The target was VapC from Hyphomicrobiales, a ribonuclease of a family best known from bacterial toxin-antitoxin systems. The site addressed by the antibody Fv combined helical surface with adjoining loops, and offered acidic, basic and hydrophobic side chains.

Target sequence: MIDASALLAILLEEPEARNVRGRIASADGPFTSPLAIYETVARLVRLYGMSPQQADAIVRALLKEYGAKIVDVDDTITPHALDALDRYGRGRHPARLNFGDCFAYACARAHDAPLIYKGDDFAKTDLA

Starting antibody: VH: QVQLQQPGAELVKPGASVKVSCKASGYDITSFIIYWVKQRPGQGLEWIGRINPYDGNTNYNQKFKGKATLTVDKSSSTAYMQLSSLTSEDSAVYYCAIEFFSDLRPMEYWGQGTSVTVSS VL: DIVMTQSQKFMSTSVGDRVSVTCKASQNVDSYLAWYQQKPGQSPKALIYSASSRYSGVPDRFTGSGSGTDFTLTISNVQSEDLAEYFCQQYDDLPLTFGAGTKLELK

Predicted complex (target, then binder):
Amino acid sequence: MIDASALLAILLEEPEARNVRGRIASADGPFTSPLAIYETVARLVRLYGMSPQQADAIVRALLKEYGAKIVDVDDTITPHALDALDRYGRGRHPARLNFGDCFAYACARAHDAPLIYKGDDFAKTDLA
Amino acid sequence: QVQLQQPGAELVKPGASVKVSCKASGYDITSFIIYWVKQRPGQGLEWIGRINPYDGNTNYNQKFKGKATLTVDKSSSTAYMQLSSLTSEDSAVYYCAIEFFSDLRPMEYWGQGTSVTVSS
Amino acid sequence: DIVMTQSQKFMSTSVGDRVSVTCKASQNVDSYLAWYQQKPGQSPKALIYSASSRYSGVPDRFTGSGSGTDFTLTISNVQSEDLAEYFCQQYDDLPLTFGAGTKLELK
């Protein structure tokens, strides 16, 4: 499961970009969610003043480069997202996962897949 | 190779307006976002605002709202910054700078600058 | 507004030396920091983006480091053409803001 933080690290050529590229390239069946796409697009709009359509095209071109699939976020994800909130949420745990983090965690857990992210967003979770 | 052409100098009177051009060549102007930056002698750089030529969306530094107006003419591949109600505080070098949406590298290419002198 | 502070206005160096220009943000800007070089009578030239990534054509002797609030531009093996003014700039939040600059001078 490719988190928005990983997509941004690659697109913005952040210090972590090489490590993240390697982790995605070595993944078997890489994927992301519509929420991660939205989060990535929203960050690009804010940072660069591009339209959401321009940002979406850039994000989708990156996903195509890695052959990454986009999985649906349906109600089978909900229990995993609520579990993430209960175990790691802001005000409940030092990990302090926000809304987007909880759903990234949930998509990884629901598909029994590793979470690909940058930095320490998930470092205090069982997906670290 | 992208090239940004600005007029070298503008001499204007207090209270007037001036429209500084930035002509892009070598690429479609909608391929990049355009920034405008002010530099007074012996002072640092100030961001004025930016414009997305694709949809005309703008973001201004609050200090320059009402002072600066950013526009683009796609047919001539030219961006414009209009400065209104000029005072001596507006005497500066004004740069246009761009970044390509495909590269996401802030203010990668800069014009040569336009020296605006406000004098009675 | 995010204030970018370059505490040294002038720095003296010699050809072949190693020099470090510092920049401090008034709040966390993650890695969204750029460095520019400006020579007298010229427009700024982009050097570093994302705190540590070099723009195309920038020599390896220019290295950026730091994250959060504290950033450094290091010039190894200073050349005479590196004698210029250096500006940091954050792009984490609007308005975009620059440091006041650090002039690198020959000792």
């Amino acid at each position: 499961m490719i988190d928005a933080s990983a997509l941004l690290a690659i697109l913005l050529e952040e210090p972590e970009a090489r490590n993240v590229r390697g982790r995605i390239a070595s993944a078997d069946g890489p994927f992301t969610s519509p929420l991660a796409i939205y989060e990535t697009v929203a960050r690009l709009v804010r940072l660069y003043g591009m339209s959401p359509q321009q940002a979406d095209a850039i994000v989708r071109a990156l996903l195509k480069e890695y052959g990454a699939k986009i999985v649906d976020v349906d109600d089978t994800i909900t229990p995993h997202a609520l579990d993430a909130l209960d175990r790691y949420g802001r005000g409940r745990h030092p990990a302090r996962l926000n809304f987007g983090d909880c759903f990234a965690y949930a998509c990884a857990r629901a598909h029994d897949a590793p979470l690909i992210y940058k930095g320490d967003d998930f470092a205090k979770t069982d997906l670290a | 190779q992208v090239q940004l052409q600005q007029p070298g100098a503008e001499l204007v009177k207090p209270g007037a307006s001036v429209k500084v051009s930035c002509k892009a060549s070598g690429y479609d102007i909608t391929s990049f976002i355009i920034y405008w930056v002010k530099q007074r002698p012996g002072q640092g750089l100030e961001w004025i605002g930016r414009i997305n030529p694709y949809d005309g969306n703008t973001n201004y530094n609050q200090k320059f709202k009402g002072k600066a107006t950013l526009t683009v003419d796609k047919s001539s591949s030219t961006a414009y910054m209009q400065l209104s109600s000029l005072t001596s505080e507006d005497s500066a070098v004004y740069y246009c700078a761009i970044e390509f949406f495909s590269d996401l590298r802030p203010m990668e290419y800069w014009g040569q600058g336009t020296s605006v002198t406000v004098s009675s | 507004d995010i204030v970018m502070t370059q505490s040294q206005k002038f720095m003296s160096t010699s050809v072949g030396d190693r020099v470090s220009v510092t920049c401090k943000a008034s709040q966390n800007v993650d890695s969204y920091l750029a460095w520019y070089q400006q020579k007298p009578g010229q427009s700024p030239k982009a050097l570093i983006y994302s705190a540590s990534s070099r723009y195309s054509g920038v020599p390896d002797r220019f290295t950026g480091s730091g994250s959060g609030t504290d950033f450094t531009l290091t010039i190894s093996n200073v050349q005479s053409e590196d004698l210029a003014e250096y500006f940091c700039q954050q792009y984490d939040d609007l308005p975009l803001t620059f440091g006041a600059g650090t002039k690198l001078e020959l000792k």

Numbering runs sequentially along each chain. Antibody residues carry a VH or VL label, and unlabelled residues belong to the target. All structures and effects on binding described here came from a predictive model, not from experiments.

In the starting complex, the heavy chain gathered around the stretch from Arg46 to Gln54, with CDR-H3 also reaching Leu12 and Glu13. The light chain met Leu12 through Glu14, along with Arg43, Arg46 and Leu47. Each mutant was made from the best design so far, called the parent, and compared with it.

The first mutant combined VH Arg50 to Asp with VH Asn59 to Gly, and its predicted affinity was lower. VH Arg50, in CDR-H2, had hydrogen bonded to the backbone of Arg46 and Leu47 and rested against Tyr48, whereas VH Asn59 only grazed Gly49. The mutant could not be placed reliably on the target, so its contacts were unknown. A short, acidic aspartate cannot donate hydrogen bonds to backbone carbonyls as arginine does, which may have contributed.

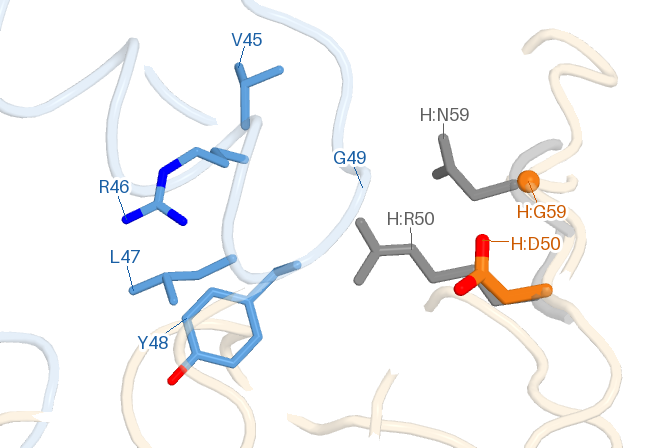
VH Arg50 to Asp and VH Asn59 to Gly, overlaid on the parent's pose near Val45 through Gly49, with old side chains gray, new ones orange and target residues blue. Throughout, dashed lines are the polar contacts of just the one model drawn; a bond that most other predictions lack is treated as absent in the text.

Changing VH Arg50 to Leu and VH Tyr54 to Arg gave a predicted loss. Again the model found no dependable binding arrangement. Leucine could offer a hydrophobic surface to Tyr48 but no side-chain hydrogen bonds, and the second mutation removed a ring that had lain against Gln54. Both mutants so far had given up VH Arg50, suggesting that it mattered, although neither tested it alone.

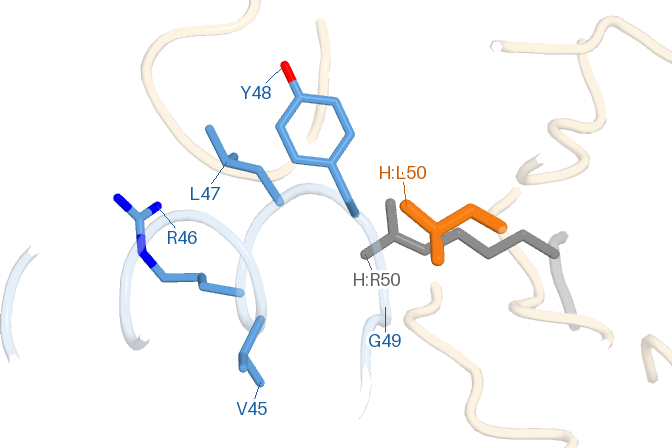
VH Arg50 to Leu, with target residues Val45 through Gly49.

Next came VH Glu99 to Leu with VH Met107 to Arg, both in CDR-H3, and predicted affinity fell. In the parent, VH Glu99 packed against Tyr48, while VH Met107 made no lasting contact with the target. The mutant's position was too uncertain to show which mutation was responsible.

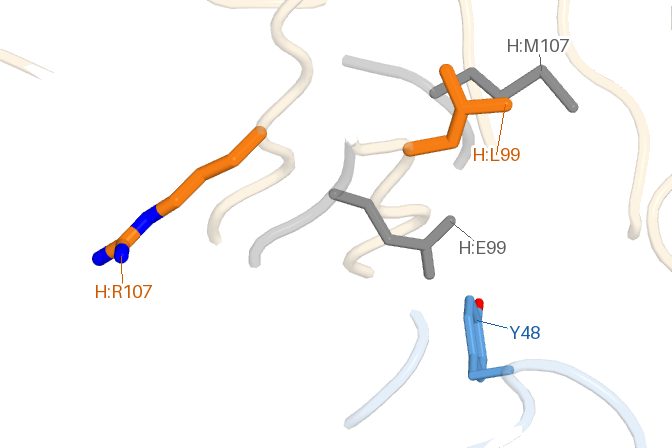
VH Glu99 to Leu and VH Met107 to Arg, overlaid on the parent's pose beside Tyr48.

VH Tyr35 to Arg, paired with VH Leu104 to Val, also produced a predicted loss. VH Tyr35 in CDR-H1 had only brushed Leu47 and Tyr48. VH Leu104 in CDR-H3 had packed against Leu12 and Tyr48, and its backbone hydrogen bonded to Tyr48. Valine's shorter reach or a new charge near these hydrophobic residues could have been unfavorable, but no trustworthy complex emerged to settle the question.

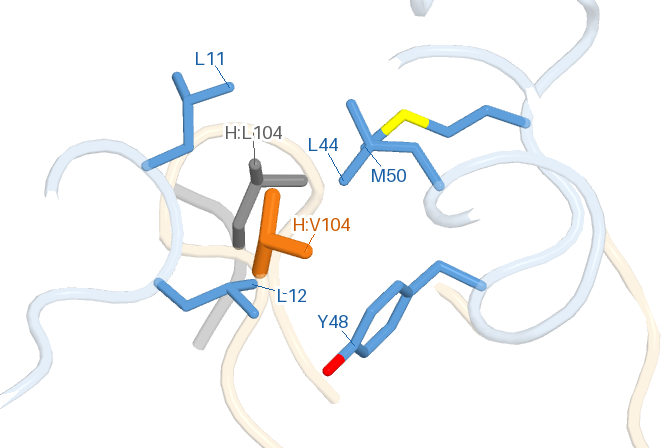
VH Leu104 to Val, with Leu11, Leu12, Leu44, Tyr48 and Met50.

VH Glu99 to Leu on its own brought a large predicted gain. Leucine packed against Tyr48, as glutamate had, so the likely benefit lay in the chemistry of that contact. Burying a carboxylate beside an aromatic ring costs it favorable interactions with water, whereas burying leucine is favorable. Elsewhere, VL Ser50 gained a hydrogen bond to the Leu12 backbone, while VH Ile33 left Gly49 and VL Tyr49 lost its hydrogen bond to Glu13.

This mutant became the parent. It also pointed to VH Met107 to Arg as the source of the earlier pair's predicted loss, showing how one mutation can mask the value of another.

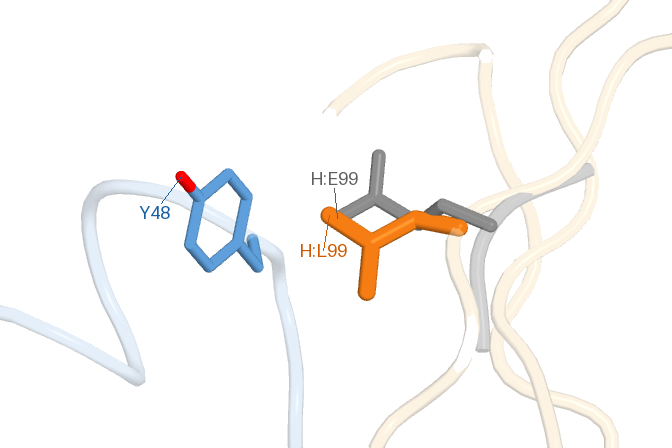
VH Glu99 to Leu, beside Tyr48.

With VH Tyr54 to Ser and VH Asp103 to Thr, predicted affinity was higher. The tyrosine in CDR-H2 had packed against Ser51 and Gln54, and the smaller serine instead hydrogen bonded to Gln54, a natural pairing of hydroxyl and amide. VH Thr103 skimmed Leu11 just as the aspartate had, but without a charge. Either the new bond or the removal of that charge could have helped, and both mutations were carried forward.

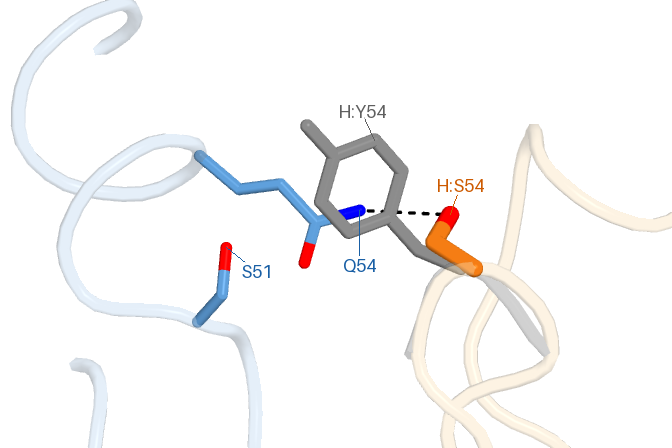
VH Tyr54 to Ser, with Ser51 and Gln54.

A large predicted loss followed VH Tyr35 to His together with VL Tyr91 to Glu. VL Tyr91 in CDR-L3 had packed against Tyr48, but glutamate made only a glancing contact with Leu47. VH His35 lost the tyrosine's faint contact with Tyr48. The disturbance spread: VH Leu99 came away from Tyr48, and VH Phe101 from Met50 and Gln54. New packing on Gly49 and Glu13 evidently did not compensate. The pair seemed to have dismantled the hydrophobic surroundings of Tyr48.

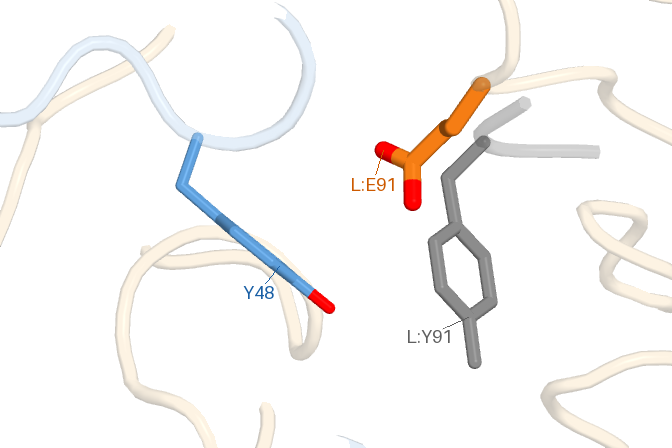
VL Tyr91 to Glu, beside Tyr48.

The mutant carrying VH Asn52 to Asp and VL Ser52 to Gly had lower predicted affinity. VH Asn52 had hydrogen bonded to Gln54 and the Gly49 backbone. Aspartate, similar in shape but lacking the amide donor, instead packed against Met50 and bonded to the Ser51 backbone. The neighboring VH Ser54 also lost its bond to Gln54, while VL Gly52 gave up only a marginal contact with Pro15. Despite gains elsewhere, including a salt bridge from VL Asp30 to Arg43, the original CDR-H2 bonding pattern appeared preferable.

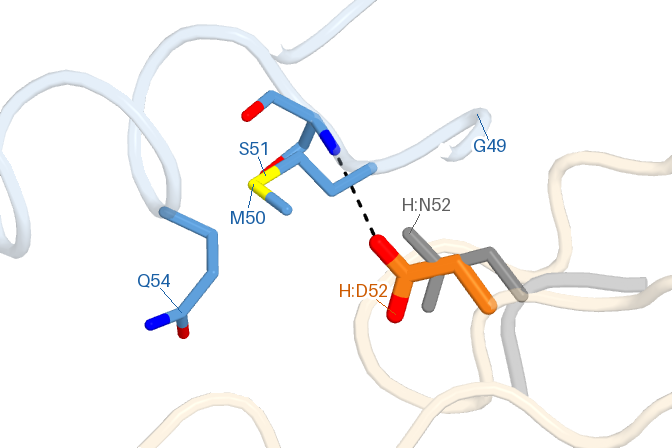
VH Asn52 to Asp, with Gly49, Met50, Ser51 and Gln54.

Predicted affinity dropped sharply with VH Asn52 to Gly and VL Asp92 to Ser. Glycine had no side chain to maintain the bonds to Gly49 and Gln54, although VH Asn57 picked up a bond to the Gly49 backbone. In CDR-L3, VL Ser92 kept the backbone hydrogen bond to Arg46 but lost the salt bridge to Arg43. Backbone contacts can survive a substitution, but a salt bridge needs the charge. Polar contacts had been removed from both chains at once, so their separate costs remained unknown.

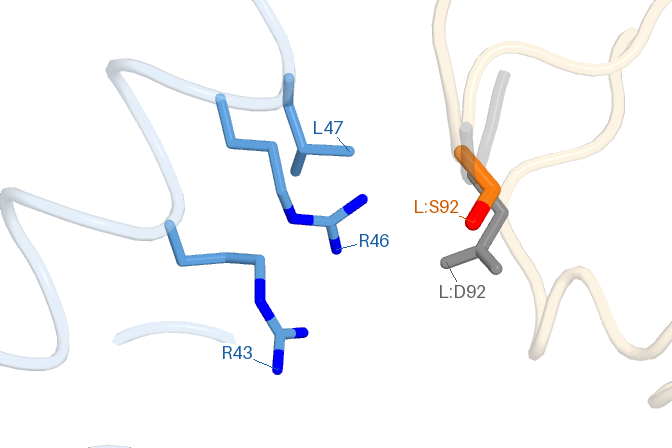
VL Asp92 to Ser, with Arg43, Arg46 and Leu47.

VH Ser54 to His plus VH Phe101 to Asn resulted in a predicted loss. Histidine lay against Gln54 without serine's hydrogen bond. In CDR-H3, VH Phe101 had covered Met50 and Gln54, whereas the smaller, polar asparagine made no persistent contact. VH Leu104 gained packing on Met50, but apparently not enough to offset the missing ring and hydrogen bond.

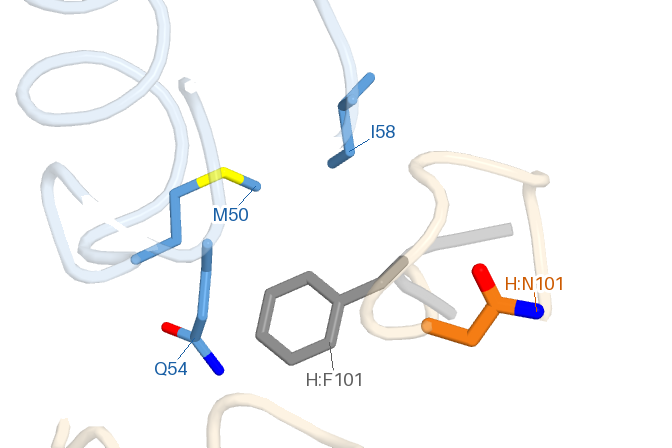
VH Phe101 to Asn, with Met50, Gln54 and Ile58.

Combining VL Tyr32 to Phe with VL Ser50 to Asp lowered predicted affinity. Without the tyrosine hydroxyl, VL Phe32 in CDR-L1 still packed against Arg43 and Leu47 but lost Leu12 and Glu14, including the hydrogen bond to Glu14. In CDR-L2, VL Asp50 gave up serine's bond to the Leu12 backbone and sat close to the like charge of Glu14. Packing on Glu13, Pro15 and Ile58 was also lost elsewhere. Removing a donor while adding a carboxylate probably suited this acidic loop poorly.

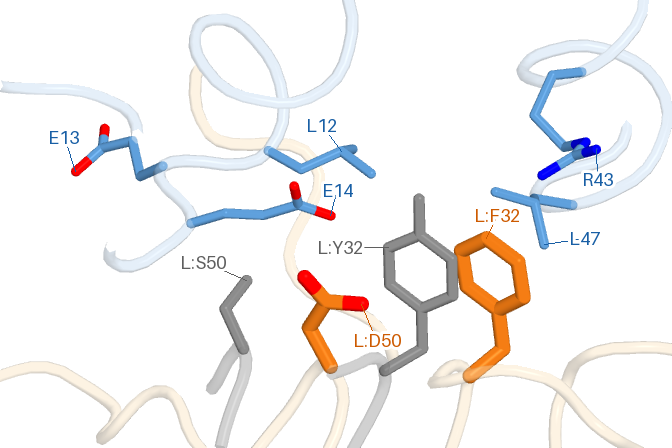
VL Tyr32 to Phe and VL Ser50 to Asp, with Leu12, Glu13, Glu14, Arg43 and Leu47.

VH Asn57 to Phe with VL Tyr49 to Gln left predicted affinity essentially unchanged. VH Phe57 remained at the fringe of Gly49, so its added bulk found little to cover. At the framework position, VL Gln49 traded packing on Glu13 for light contact with Leu12 and Glu13. VH Phe101 gained packing on Ile58, while VH Leu104 lost its backbone bond to Tyr48. These shifts may have balanced out, and the parent was retained.

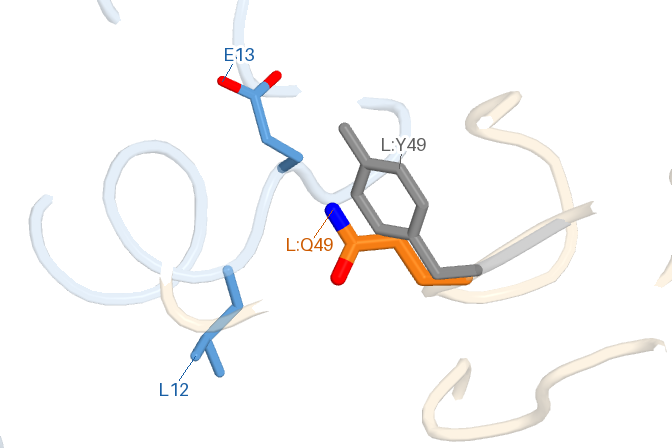
VL Tyr49 to Gln, with Leu12 and Glu13.

The single mutation VL Ser31 to Tyr made no appreciable difference to predicted affinity. Serine in CDR-L1 had touched only Pro15, whereas tyrosine spread across Glu14, Pro15 and Glu16 and hydrogen bonded to Glu16. However, the adjacent VL Tyr32 lost its packing on Glu14, perhaps because the neighboring rings competed for the same surface. New contacts need not yield a net benefit, and the mutation was not adopted here.

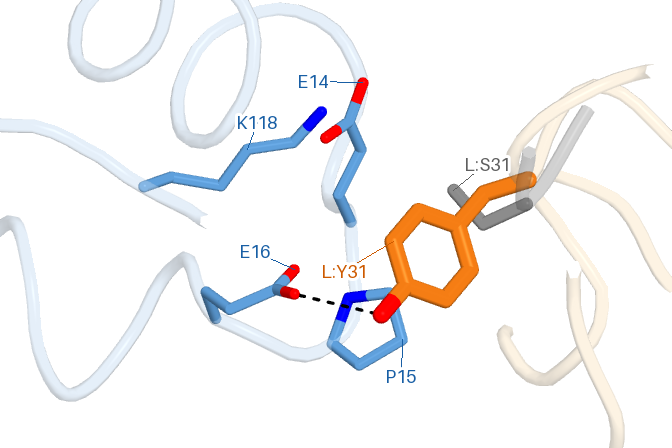
VL Ser31 to Tyr, with Glu14, Pro15, Glu16 and Lys118.

VL Ser31 to Tyr combined with VL Tyr32 to Gln gave a predicted gain. VL Tyr31 made the same contacts as in the single mutant. VL Gln32 surrendered the old ring's packing on Leu12, Glu14, Arg43 and Leu47 but kept a hydrogen bond to Glu14. VL Tyr49 regained its bond to Glu13, and VL Asp30 formed a salt bridge with Lys118, though it also approached the like charge of Glu14.

Since VL Tyr31 alone had been neutral, glutamine made the difference in this background, possibly by keeping a donor for Glu14 while leaving room for the new ring. It was never tested without VL Tyr31. The double mutant became the parent.

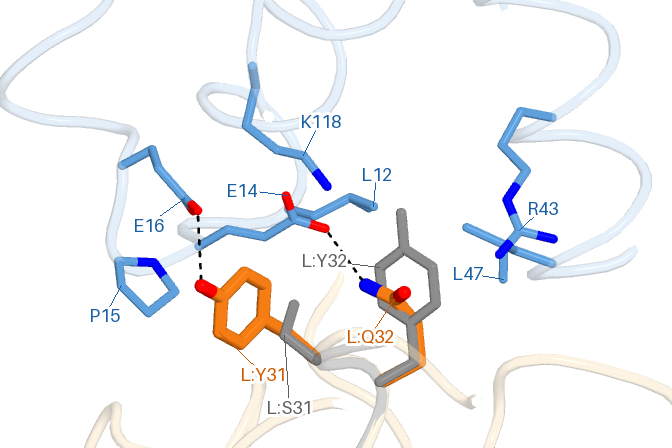
VL Ser31 to Tyr and VL Tyr32 to Gln, with Leu12, Glu14, Pro15, Glu16, Arg43, Leu47 and Lys118.

For VH Asp55 to Asn with VH Arg105 to Leu, predicted affinity was much lower. VH Asp55 had scarcely reached Ser51, but VH Arg105 in CDR-H3 had formed a salt bridge with Glu13 that leucine could not reproduce. That missing charge was the more plausible cause, although the mutations were not separated and the model could not settle on a complex.

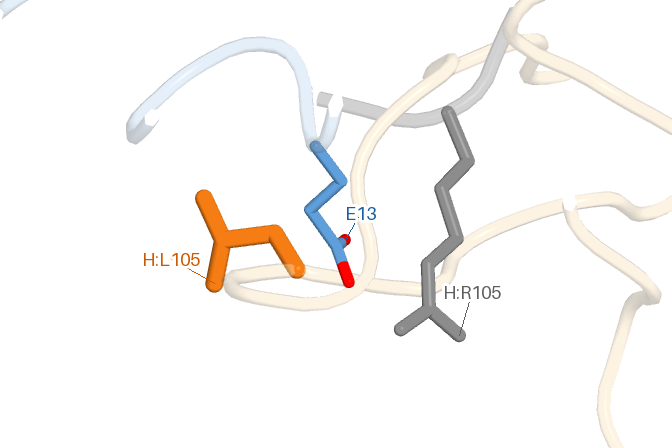
VH Arg105 to Leu, overlaid on the parent's pose beside Glu13.

VH Asp55 to Arg and VL Tyr31 to Met together led to a predicted loss. The longer VH Arg55 packed against Ser51 and hydrogen bonded to Gln53. VL Met31 still covered Glu14 and Pro15 but lost both packing and hydrogen bonding with Glu16. New bonds from VH Asn57 to the Gly49 backbone and from VL Gln32 to Arg43 did not rescue the mutant. Tyrosine's reach to Glu16 may have mattered, or the added arginine may have carried a cost that its contacts did not reveal.

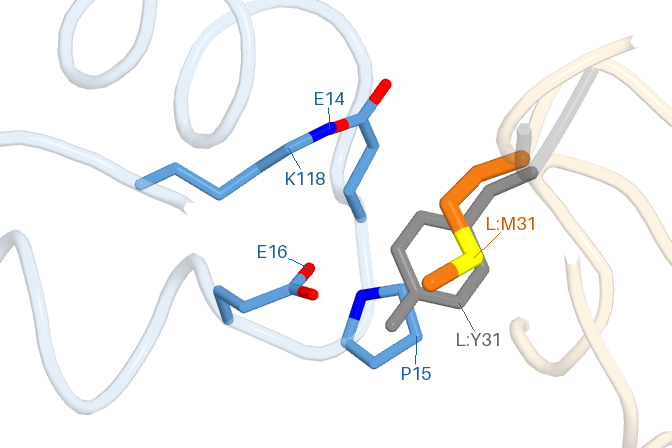
VL Tyr31 to Met, with Glu14, Pro15, Glu16 and Lys118.

The best design overall therefore carried VH Tyr54 to Ser, VH Glu99 to Leu, VH Asp103 to Thr, VL Ser31 to Tyr and VL Tyr32 to Gln. Its interface was modelled with confidence, and its predicted affinity was much higher than that of the starting antibody.

Final antibody: VH: QVQLQQPGAELVKPGASVKVSCKASGYDITSFIIYWVKQRPGQGLEWIGRINPSDGNTNYNQKFKGKATLTVDKSSSTAYMQLSSLTSEDSAVYYCAILFFSTLRPMEYWGQGTSVTVSS VL: DIVMTQSQKFMSTSVGDRVSVTCKASQNVDYQLAWYQQKPGQSPKALIYSASSRYSGVPDRFTGSGSGTDFTLTISNVQSEDLAEYFCQQYDDLPLTFGAGTKLELK

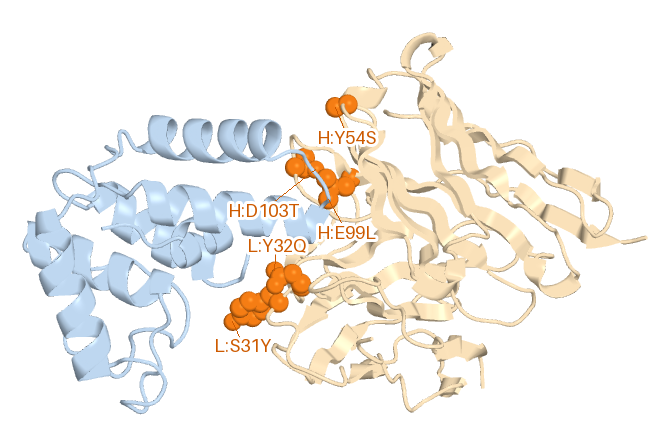
The final complex, with the target pale blue, the antibody pale orange and side chains that differ from the start shown as orange spheres.

The predictions favored hydrophobic packing around Tyr48, supplied by VH Leu99, VH Leu104 and VL Tyr91, with VH Phe101 covering nearby Met50. Leucine in place of VH Glu99 was the clearest single improvement. Beside this patch, they favored precise hydrogen bonding: VH Arg50 to the backbone of Arg46 and Leu47, VH Asn52 to Gly49 and Gln54, and a small hydroxyl at VH Ser54 for Gln54.

At the acidic loop, the preferred arrangement was a positive charge at VH Arg105 for Glu13, a ring with a hydroxyl at VL Tyr31 reaching Glu16, and a slimmer donor at VL Gln32 for Glu14. Acidic VL Asp92 and VL Asp93 complemented Arg43 and Arg46 throughout the successive parents' design, although VL Asp93 was never varied. The predictions argued against placing carboxylates against Tyr48, adding one at VL Ser50 beside Glu14, putting arginine at VH Met107, or removing the established salt bridges and CDR-H2 donors. Most of those cautions came from paired mutations, so they were less certain for any one position.